Side-chain changes in a minibinder for a DUF4304 domain protein

A tryptophan sits in a loop of the target, a DUF4304 domain-containing protein from Enterobacterales, offering a broad aromatic face to a partner. The site around it also includes a methionine-bearing strand and several charged residues. The binder is a 72-residue miniprotein. None of the designs described here has been made or assayed, and all structures and outcomes are computed.

Target sequence: MYGKKIIFDKFTEFLRDLSFKKYGSLWGKVCNEYLLVLYLRKSQWANKYYLEIGGICSHDKHQDFSKKAKDIDFIISADKLVPELDSVILDSALDLEVSDDAKLERLLRELNRYLIPYLENLSTKEGVKKLYVDGNLKAAMIDARAREVLNL

Starting binder sequence: MSDEEIDAKADEVVAAFFDAIPPGWTVDPDAVKEDLVAFIRKHPGLTDKQYVLYLIDRFGGPPEVPEAVARQ

Structure prediction before any mutation:
Amino acid sequence: MYGKKIIFDKFTEFLRDLSFKKYGSLWGKVCNEYLLVLYLRKSQWANKYYLEIGGICSHDKHQDFSKKAKDIDFIISADKLVPELDSVILDSALDLEVSDDAKLERLLRELNRYLIPYLENLSTKEGVKKLYVDGNLKAAMIDARAREVLNL
Amino acid sequence: MSDEEIDAKADEVVAAFFDAIPPGWTVDPDAVKEDLVAFIRKHPGLTDKQYVLYLIDRFGGPPEVPEAVARQ
């Protein structure tokens, strides 16, 4: 059985190079309108994680965004956001029963190749709108607050 | 299951999924149905409640769901 710590440590390394900071179980990058997050969510169905991309729009009076997963205002699975991503490697690399170092390294190469342009678009309101119009956010769970903040 | 039976089951389960998620949350129902149809083909013979729990798990993220539905 593959280790949760290894997966989280590798994601922390990968995302640090993209200017994300770790906040407990999520990684976040402050954008003007919201905190852009990546989140490894434990499945209740299987011994695996879903890689999800999302946003937290709530903040305090000092404009400090919440860093709590329960405050995520929109979320989409990486394989639904990024059609170029190989869903087989995503599922197996994040499944603790079948994952290994080679699978995890392959997943990180796929993310480096295909995910970054989507994160760049998600870093601006205009880019979020473009992804929405283009259908890349079709499978996103979106709360009313996020629709208002992001003008969706 | 025939394609017609899968389609009808998916419509029923998707409706129950939307009844279970918190008010104010949205997702394109066609995206949810497409994912569920693929899951039913791979795992036929589950109960409607099990399919709803699958969708909550797959799409759930942090939305709050009614405890009675989520605890199956």
């Amino acid at each position: 059985m593959y280790g949760k710590k290894i997966i989280f440590d590798k994601f922390t390394e990968f995302l640090r190079d993209l200017s994300f900071k770790k906040y407990g179980s999520l990684w976040g990058k402050v954008c003007n309108e919201y905190l852009l997050v990546l989140y490894l969510r434990k499945s209740q169905w299987a011994n695996k994680y879903y890689l999800e991309i999302g946003g937290i729009c709530s903040h305090d009076k000092h404009q400090d965004f919440s860093k709590k997963a329960k405050d995520i205002d929109f979320i989409i699975s990486a394989d639904k956001l990024v059609p170029e991503l190989d869903s087989v490697i995503l599922d197996s690399a994040l499944d603790l029963e079948v994952s290994d170092d080679a699978k995890l390294e392959r997943l990180l190469r796929e993310l480096n190749r295909y995910l970054i342009p989507y994160l760049e678009n998600l870093s601006t309101k205009e880019g979020v709108k473009k992804l929405y119009v283009d259908g890349n956010l079709k499978a996103a769970m979106i709360d009313a607050r996020a629709r208002e903040v992001l003008n969706l | 299951m025939s394609d017609e039976e899968i389609d009808a089951k998916a419509d029923e389960v998707v409706a129950a999924f939307f009844d279970a998620i918190p008010p104010g949350w949205t997702v394109d129902p066609d995206a949810v149905k497409e994912d569920l149809v693929a899951f039913i083909r791979k795992h036929p013979g589950l109960t409607d409640k099990q399919y709803v729990l699958y969708l909550i798990d797959r799409f759930g993220g942090p939305p709050e769901v009614p405890e009675a539905v989520a605890r199956q």

In the starting model, the binder loop from Gly24 to Asp28 runs along target residues Lys138 to Ala144. The binder's third helix presents Asp57, Arg58 and Phe59 to a surface that includes target Arg41, Trp45, Tyr50 and Met141. Each variant is built on, and compared with, the best design so far, called the current lead.

The model indicates that G61V strengthens the interface. Gly61, in the loop after the binder's third helix, only grazes target Arg41 and Ile75, whereas valine rests against target Met141. The added nonpolar contact plausibly explains the gain, and this variant becomes the current lead.

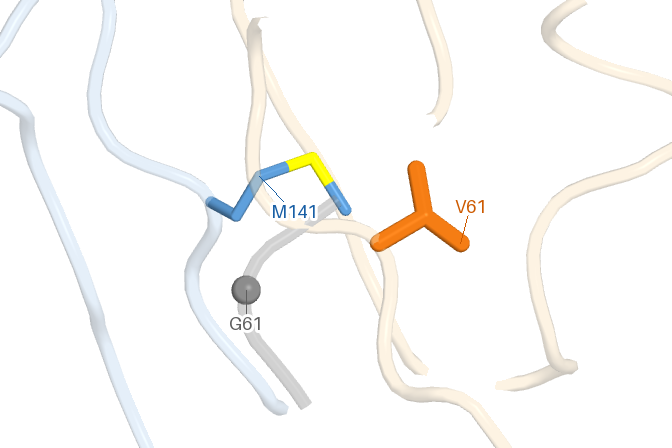
G61V beside target Met141, with the old binder laid onto the new pose, the old residue in gray, the new side chain in orange and the target in blue. These views use one predicted model apiece and draw its polar contacts as dashes; some don't hold up in repeat predictions, and the text doesn't count them.

Relative to the current lead, V27Y/A31L is predicted to strongly disfavor complex formation. Binder Val27 lies against target Ala139, Ala140 and Met141, and Ala31, in the second helix, against target Lys138 and Ala139. The variant cannot be placed reliably on the target. Crowding is a reasonable inference, although either larger side chain could be responsible.

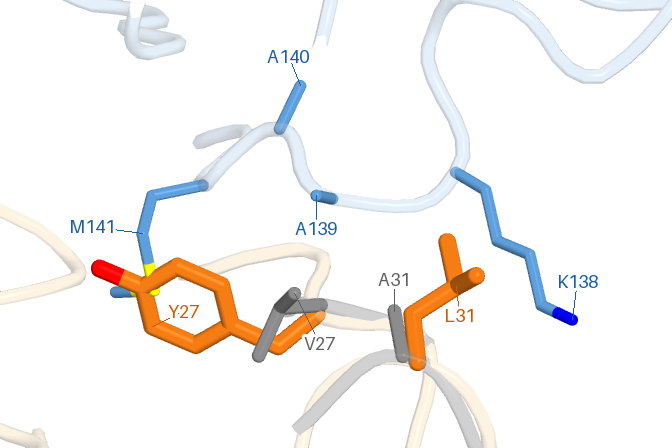
V27Y/A31L laid onto the earlier design's pose, with target Lys138, Ala139, Ala140 and Met141.

The V27H/D30E variant's predicted engagement with the target fades sharply. Again no dependable binding arrangement emerges. Binder Asp30 only brushes target Lys138, so suspicion falls on placing a larger, polar ring in Val27's nonpolar setting, though neither change is tested alone.

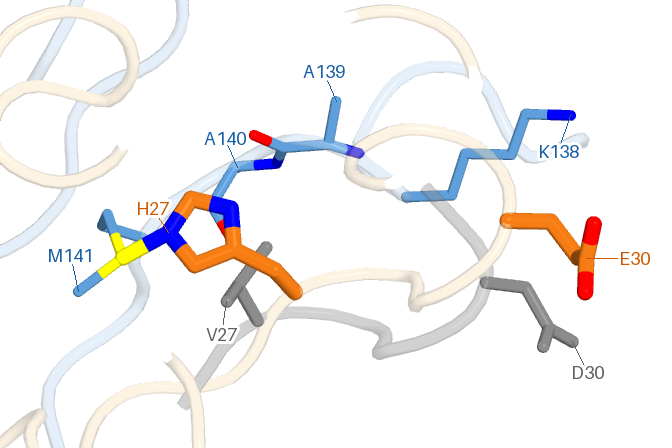
V27H/D30E near target Lys138, Ala139, Ala140 and Met141.

For G24D, the predicted result is about level with the current lead, which stays. The hydrogen bond from this binder loop position to target Ala144 joins backbone to backbone, and aspartate preserves it. Neighboring Trp25 loses its hydrogen bond to target Asp143 without evident cost.

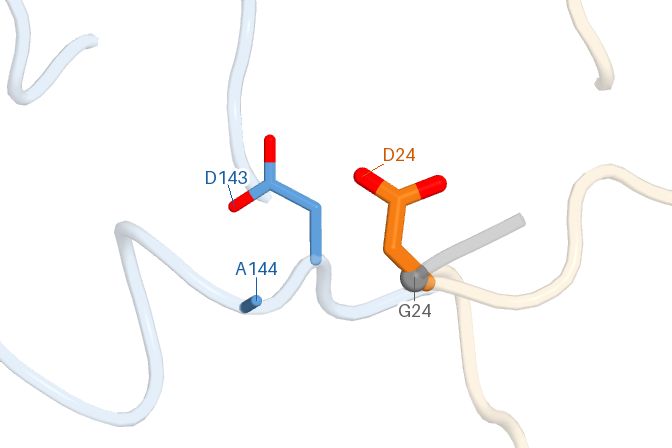
G24D beside target Asp143 and Ala144.

W25Y is likely a major setback. Binder Trp25 spreads across target Asp73, Met141, Ile142 and Asp143 and hydrogen bonds to Asp143, while tyrosine keeps only the packing with Met141 and Asp143. Since the G24D variant tolerates losing that hydrogen bond, the smaller ring's reduced coverage is the more probable cause.

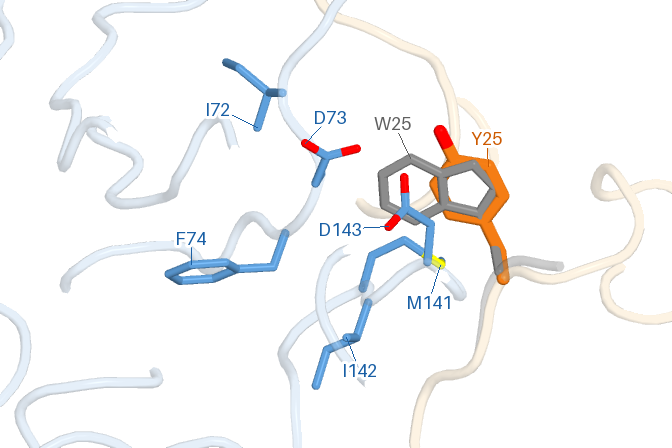
W25Y with target Asp73, Met141, Ile142 and Asp143.

According to the model, W25R/F59Y/E64M greatly weakens the interface. Binder Arg25 forms a salt bridge with target Asp143 and still meets Met141, but gives up Asp73 and Ile142. Tyr59 keeps target Met141 and loses Ala139, while position 64, in the fourth helix, makes no lasting contact either way. Packing by binder Asp35 and Tyr54 also lapses. The blame cannot be divided, but the new charge pair does not rescue the variant.

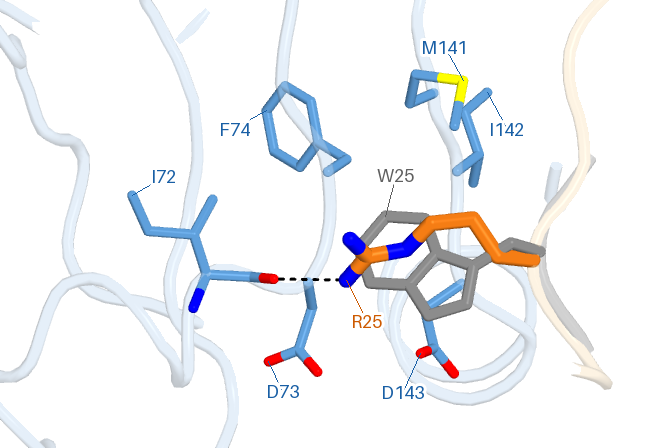
W25R with target Asp73, Met141, Ile142 and Asp143.

Against the current lead, D57G/F59Y is expected to disfavor the complex heavily. Binder Asp57 makes a salt bridge with target Arg41, hydrogen bonds to Ser43, Tyr50 and the Gln44 backbone, and leans on Trp45. Glycine forfeits this network and may also loosen the helix. Tyr59 again loses target Ala139, and the binder shifts position. The missing carboxylate is a plausible cause, but its effect is not isolated.

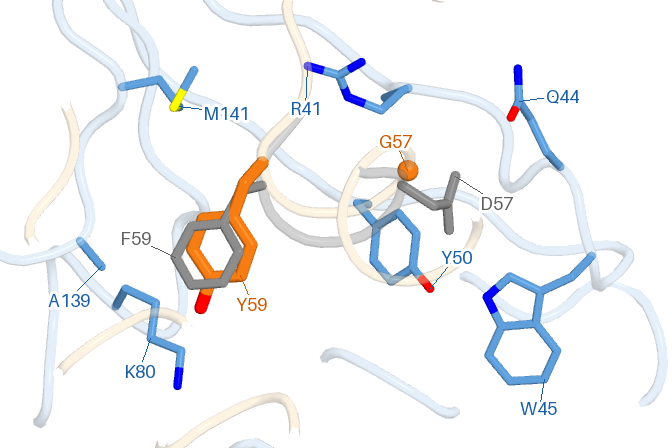
D57G/F59Y with target Arg41, Gln44, Trp45, Tyr50, Ala139 and Met141.

With T26V/D28Y, engagement likely fades. Binder Val26 retains the backbone pairing with target Ile142 and lies against Ile142 and Arg147, but lacks the hydroxyl through which threonine can hydrogen bond to them. Tyr28 stays against target Lys138. New backbone hydrogen bonds, from Tyr28 to Lys138 and from binder Gly24 to Arg147, evidently do not compensate for the loss, which may stem from that hydroxyl.

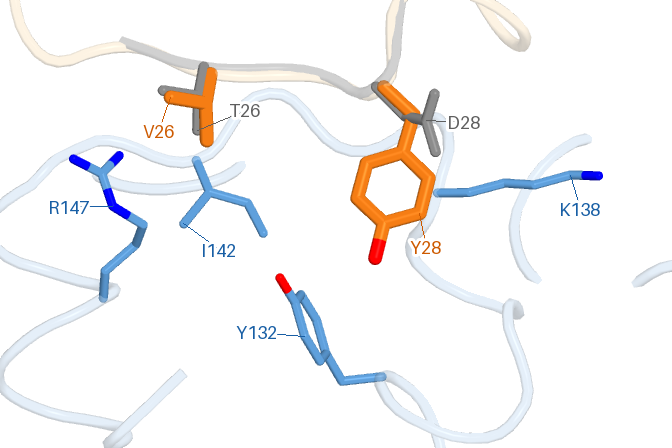
T26V/D28Y with target Tyr132, Lys138, Ile142 and Arg147.

The prediction for D57K/R58I is a steep regression from the current lead. No trustworthy complex is obtained. Lysine would put a positive charge where binder Asp57 pairs with target Arg41. Isoleucine cannot reproduce binder Arg58's salt bridge with target Asp79 or its hydrogen bond to Ser77. Either disruption could account for the result.

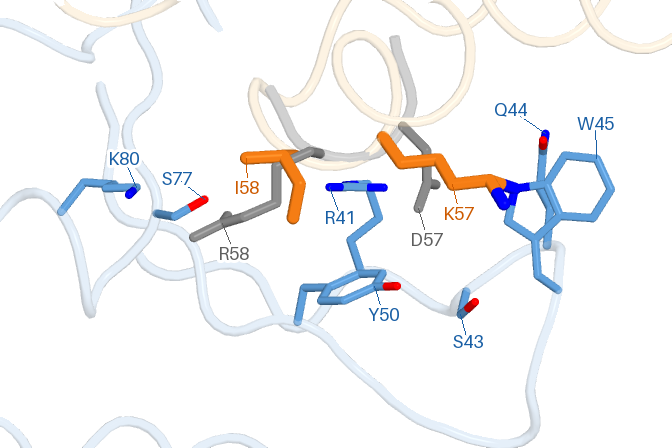
D57K/R58I with target Arg41, Ser43, Tyr50, Ser77 and Lys80.

F59M is likely a step backward. Binder Phe59 touches both target Ala139 and Met141, and methionine reaches only Met141. Target Lys80 gains a salt bridge with binder Glu34 but loses its packing with Asp35. A rigid, flat ring appears to fill this space better than a flexible chain.

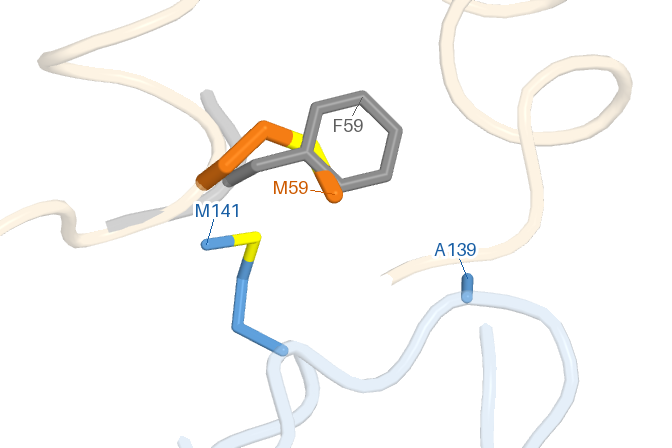
F59M beside target Ala139 and Met141.

The model finds that G60A/E67R strengthens the interface. In the binder loop, Gly60 scarcely reaches target Arg41 and Ile75, whereas alanine's methyl group settles against both. In the fourth helix, Glu67 has no stable contact, and arginine skims target Lys70, Asp71 and Ile72, near an acidic side chain that may suit it. The alanine offers the clearer explanation, but credit belongs to the pair, and both changes pass into the current lead.

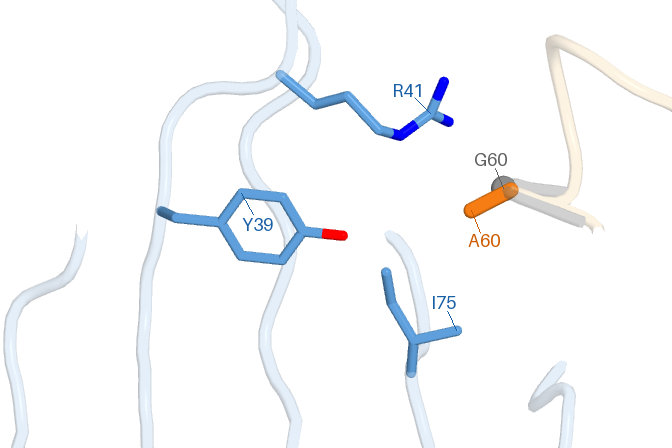
G60A with target Tyr39, Arg41 and Ile75.

Compared with this new lead, D57E/R71G seems to leave predicted complex formation about the same, and it is not retained. Binder Glu57 keeps the hydrogen bonds to target Ser43, Tyr50 and the Gln44 backbone and adds one to Trp45, but loses the Arg41 salt bridge. Gly71 removes the fourth helix's salt bridge with target Asp143. Around Trp45, binder Leu53 gains contact as Leu46 and Tyr54 lose it. The hydrogen bonding at position 57 may matter more than the ion pair.

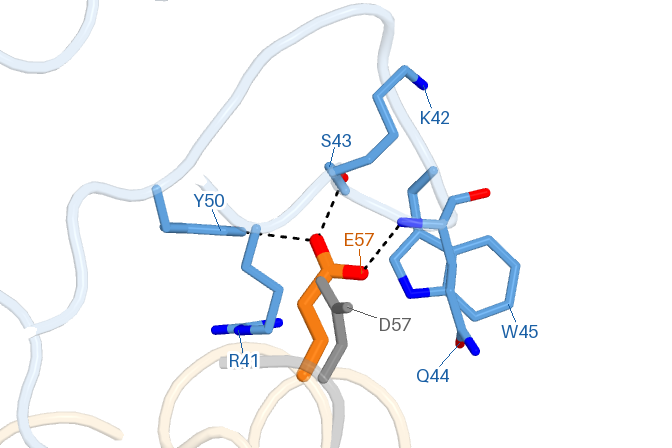
D57E with target Arg41, Ser43, Gln44, Trp45 and Tyr50.

The Q50A/F59I/R67E variant's modelled engagement falls markedly. Binder Ala50 loses glutamine's light touch on target Trp45, Ile59 keeps target Met141 but not Ala139, and Glu67 undoes the arginine's glancing contacts. Binder Leu46 and Tyr54 also leave Trp45, although Pro66 now meets target Gln44. The result fits a preference for phenylalanine at position 59 without proving it.

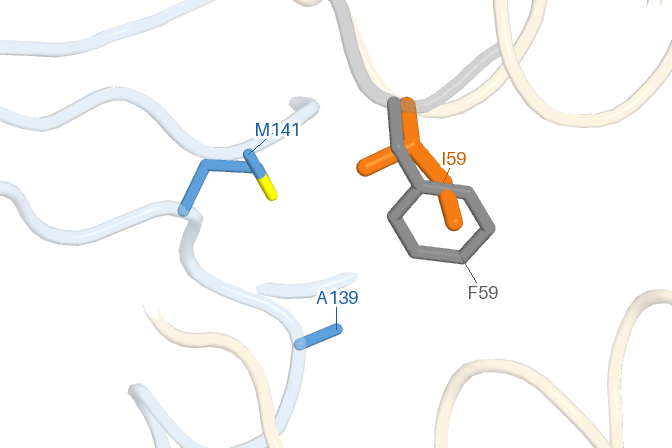
F59I beside target Ala139 and Met141.

F18N/V37A brings no clear predicted change from the current lead, and is set aside. These positions, in the binder's first and second helices, make no persistent target contact before or after. Binder Phe59 and Val61 lose contact with target Met141, and Asp28 loses a backbone hydrogen bond to target Lys138, so the contacts alone do not explain the even result.

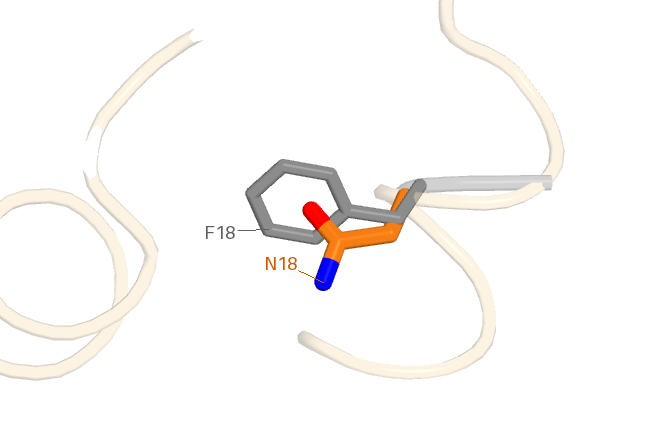
F18N, with no target residue close enough to be drawn.

D19E is likely a wash. The change keeps a negative charge in the binder's first helix, where neither side chain engages the target, and the current lead stands.

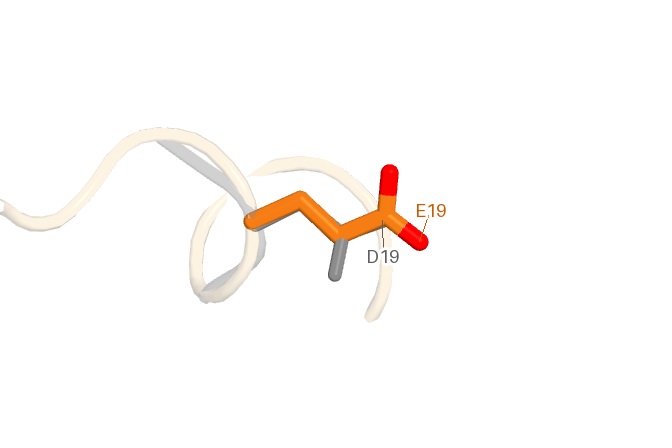
D19E, with no target residue close enough to be drawn.

In the model, P23S leaves the interface essentially intact. Proline and serine at this binder loop position both make only marginal contact with target Asp143, and the proline ring seems dispensable. The change is not carried forward.

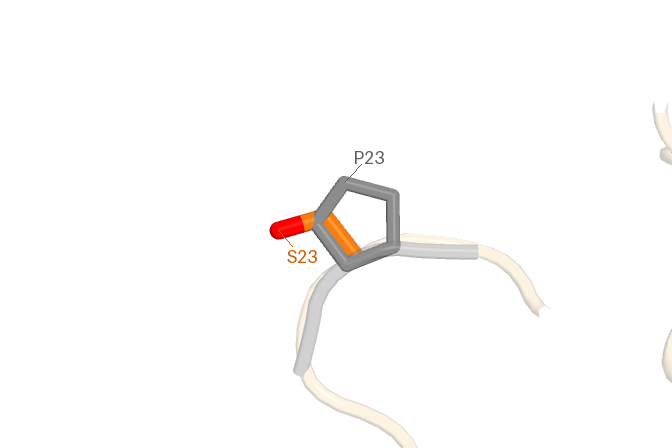
P23S, with no target residue close enough to be drawn.

Relative to the current lead, D28F/R58E is predicted to disfavor complex formation. Binder Phe28 adds contact with target Tyr132 but loses the backbone hydrogen bond to Lys138. Glu58 gains a salt bridge with target Lys80, yet abandons arginine's contacts with Arg41, Tyr50 and Ser77 and faces Asp79 with a like charge. Binder Leu46 and Tyr54 slip off target Trp45. The charge reversal looks a poor trade, though Phe28 may contribute.

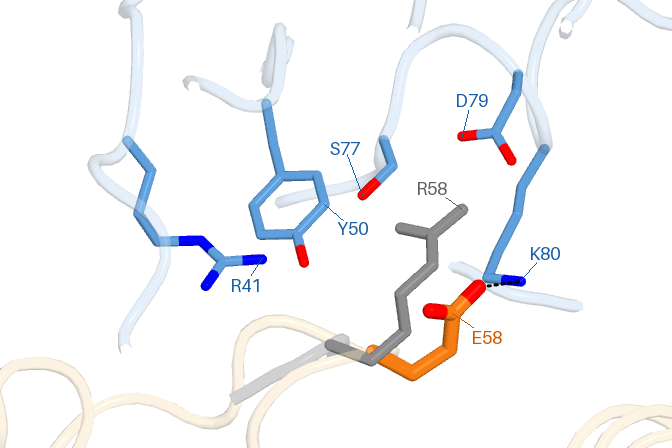
R58E with target Arg41, Tyr50, Ser77, Asp79 and Lys80.

The D30G/P62E variant's hold on the target likely weakens. Only faint contacts disappear, those of binder Asp30 with target Lys138 and of binder Pro62 with target Met141, and they hardly explain the decline. Glycine may destabilize the second helix, but that remains conjecture.

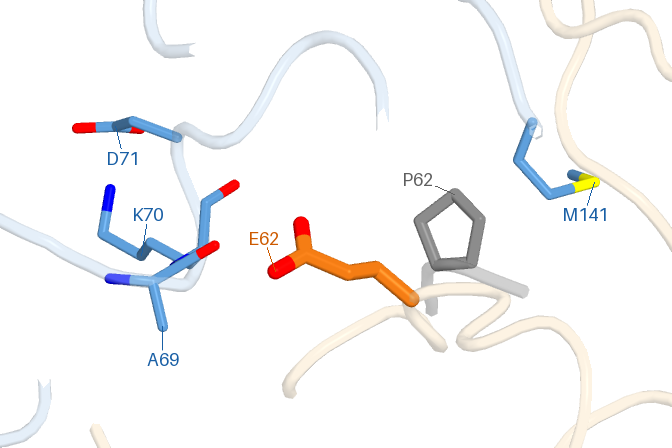
P62E with target Ala69, Lys70, Asp71 and Met141.

For V37A/P62D/P66Y, the prediction is an improvement on the current lead. In the binder's fourth helix, Pro66 has no steady partner, whereas tyrosine lies against target Gln44 and hydrogen bonds to its backbone. Ala37 and Asp62 make no lasting contact. Binder Gln50 gains packing with target Trp45 and Asp57 with Ser43, while Ile21 and Val61 leave target Met141 and Phe59 leaves Ala139. Tyr66 is the most visible source of the gain, but it is not tested alone, and all three changes are kept.

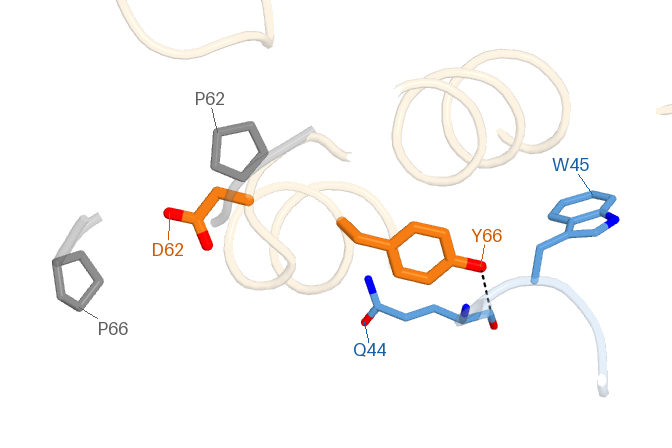
P66Y and P62D with target Gln44 and Trp45, the old binder laid onto the new pose.

This variant, V37A/G60A/G61V/P62D/P66Y/E67R relative to the start, is the best design overall. It is predicted to bind far better than the starting binder, and its interface is modelled with confidence.

Final binder sequence: MSDEEIDAKADEVVAAFFDAIPPGWTVDPDAVKEDLAAFIRKHPGLTDKQYVLYLIDRFAVDPEVYRAVARQ

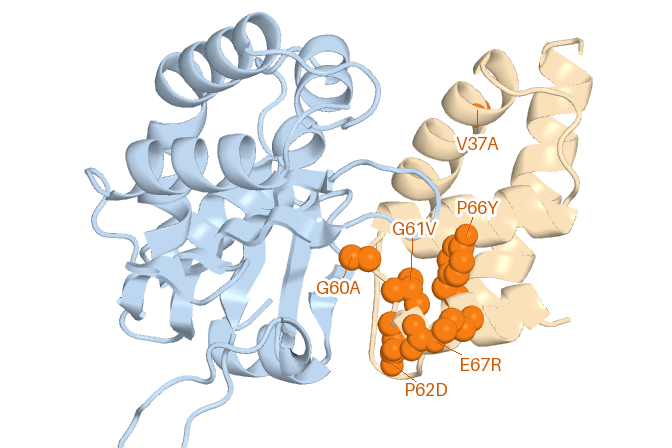
The whole final complex, with the target in pale blue, the binder in pale orange and the side chains that differ from the start as orange spheres.

The predictions favor a binder that holds both main parts of this site. Along target Lys138 to Ala144, they favor a loop with backbone pairing, a broad tryptophan at binder position 25 and, on evidence from combined changes, threonine at 26 and compact nonpolar residues at 27 and 31. Phenylalanine is preferred at 59, against target Met141. Toward target Arg41, Ser43 and Tyr50, position 57 suits a carboxylate, whether aspartate or glutamate, and arginine at 58 complements target Ser77 and Asp79. Binder Phe39, Leu46, Gln50, Leu53 and Tyr54 surround target Trp45.

The predicted gains accompany added side-chain bulk at the margins: alanine at binder position 60, valine at 61 and tyrosine at 66. Only the valine is tested alone, and its Met141 contact does not persist in the final model. Positions 19, 23 and 24 tolerate the changes tried. The predictions argue against replacing Trp25 or Phe59 and, less directly, against rings at 27, loss of the acid at 57 and loss of the arginine at 58. A new salt bridge does not appear to be enough when established packing and hydrogen bonds are lost with it.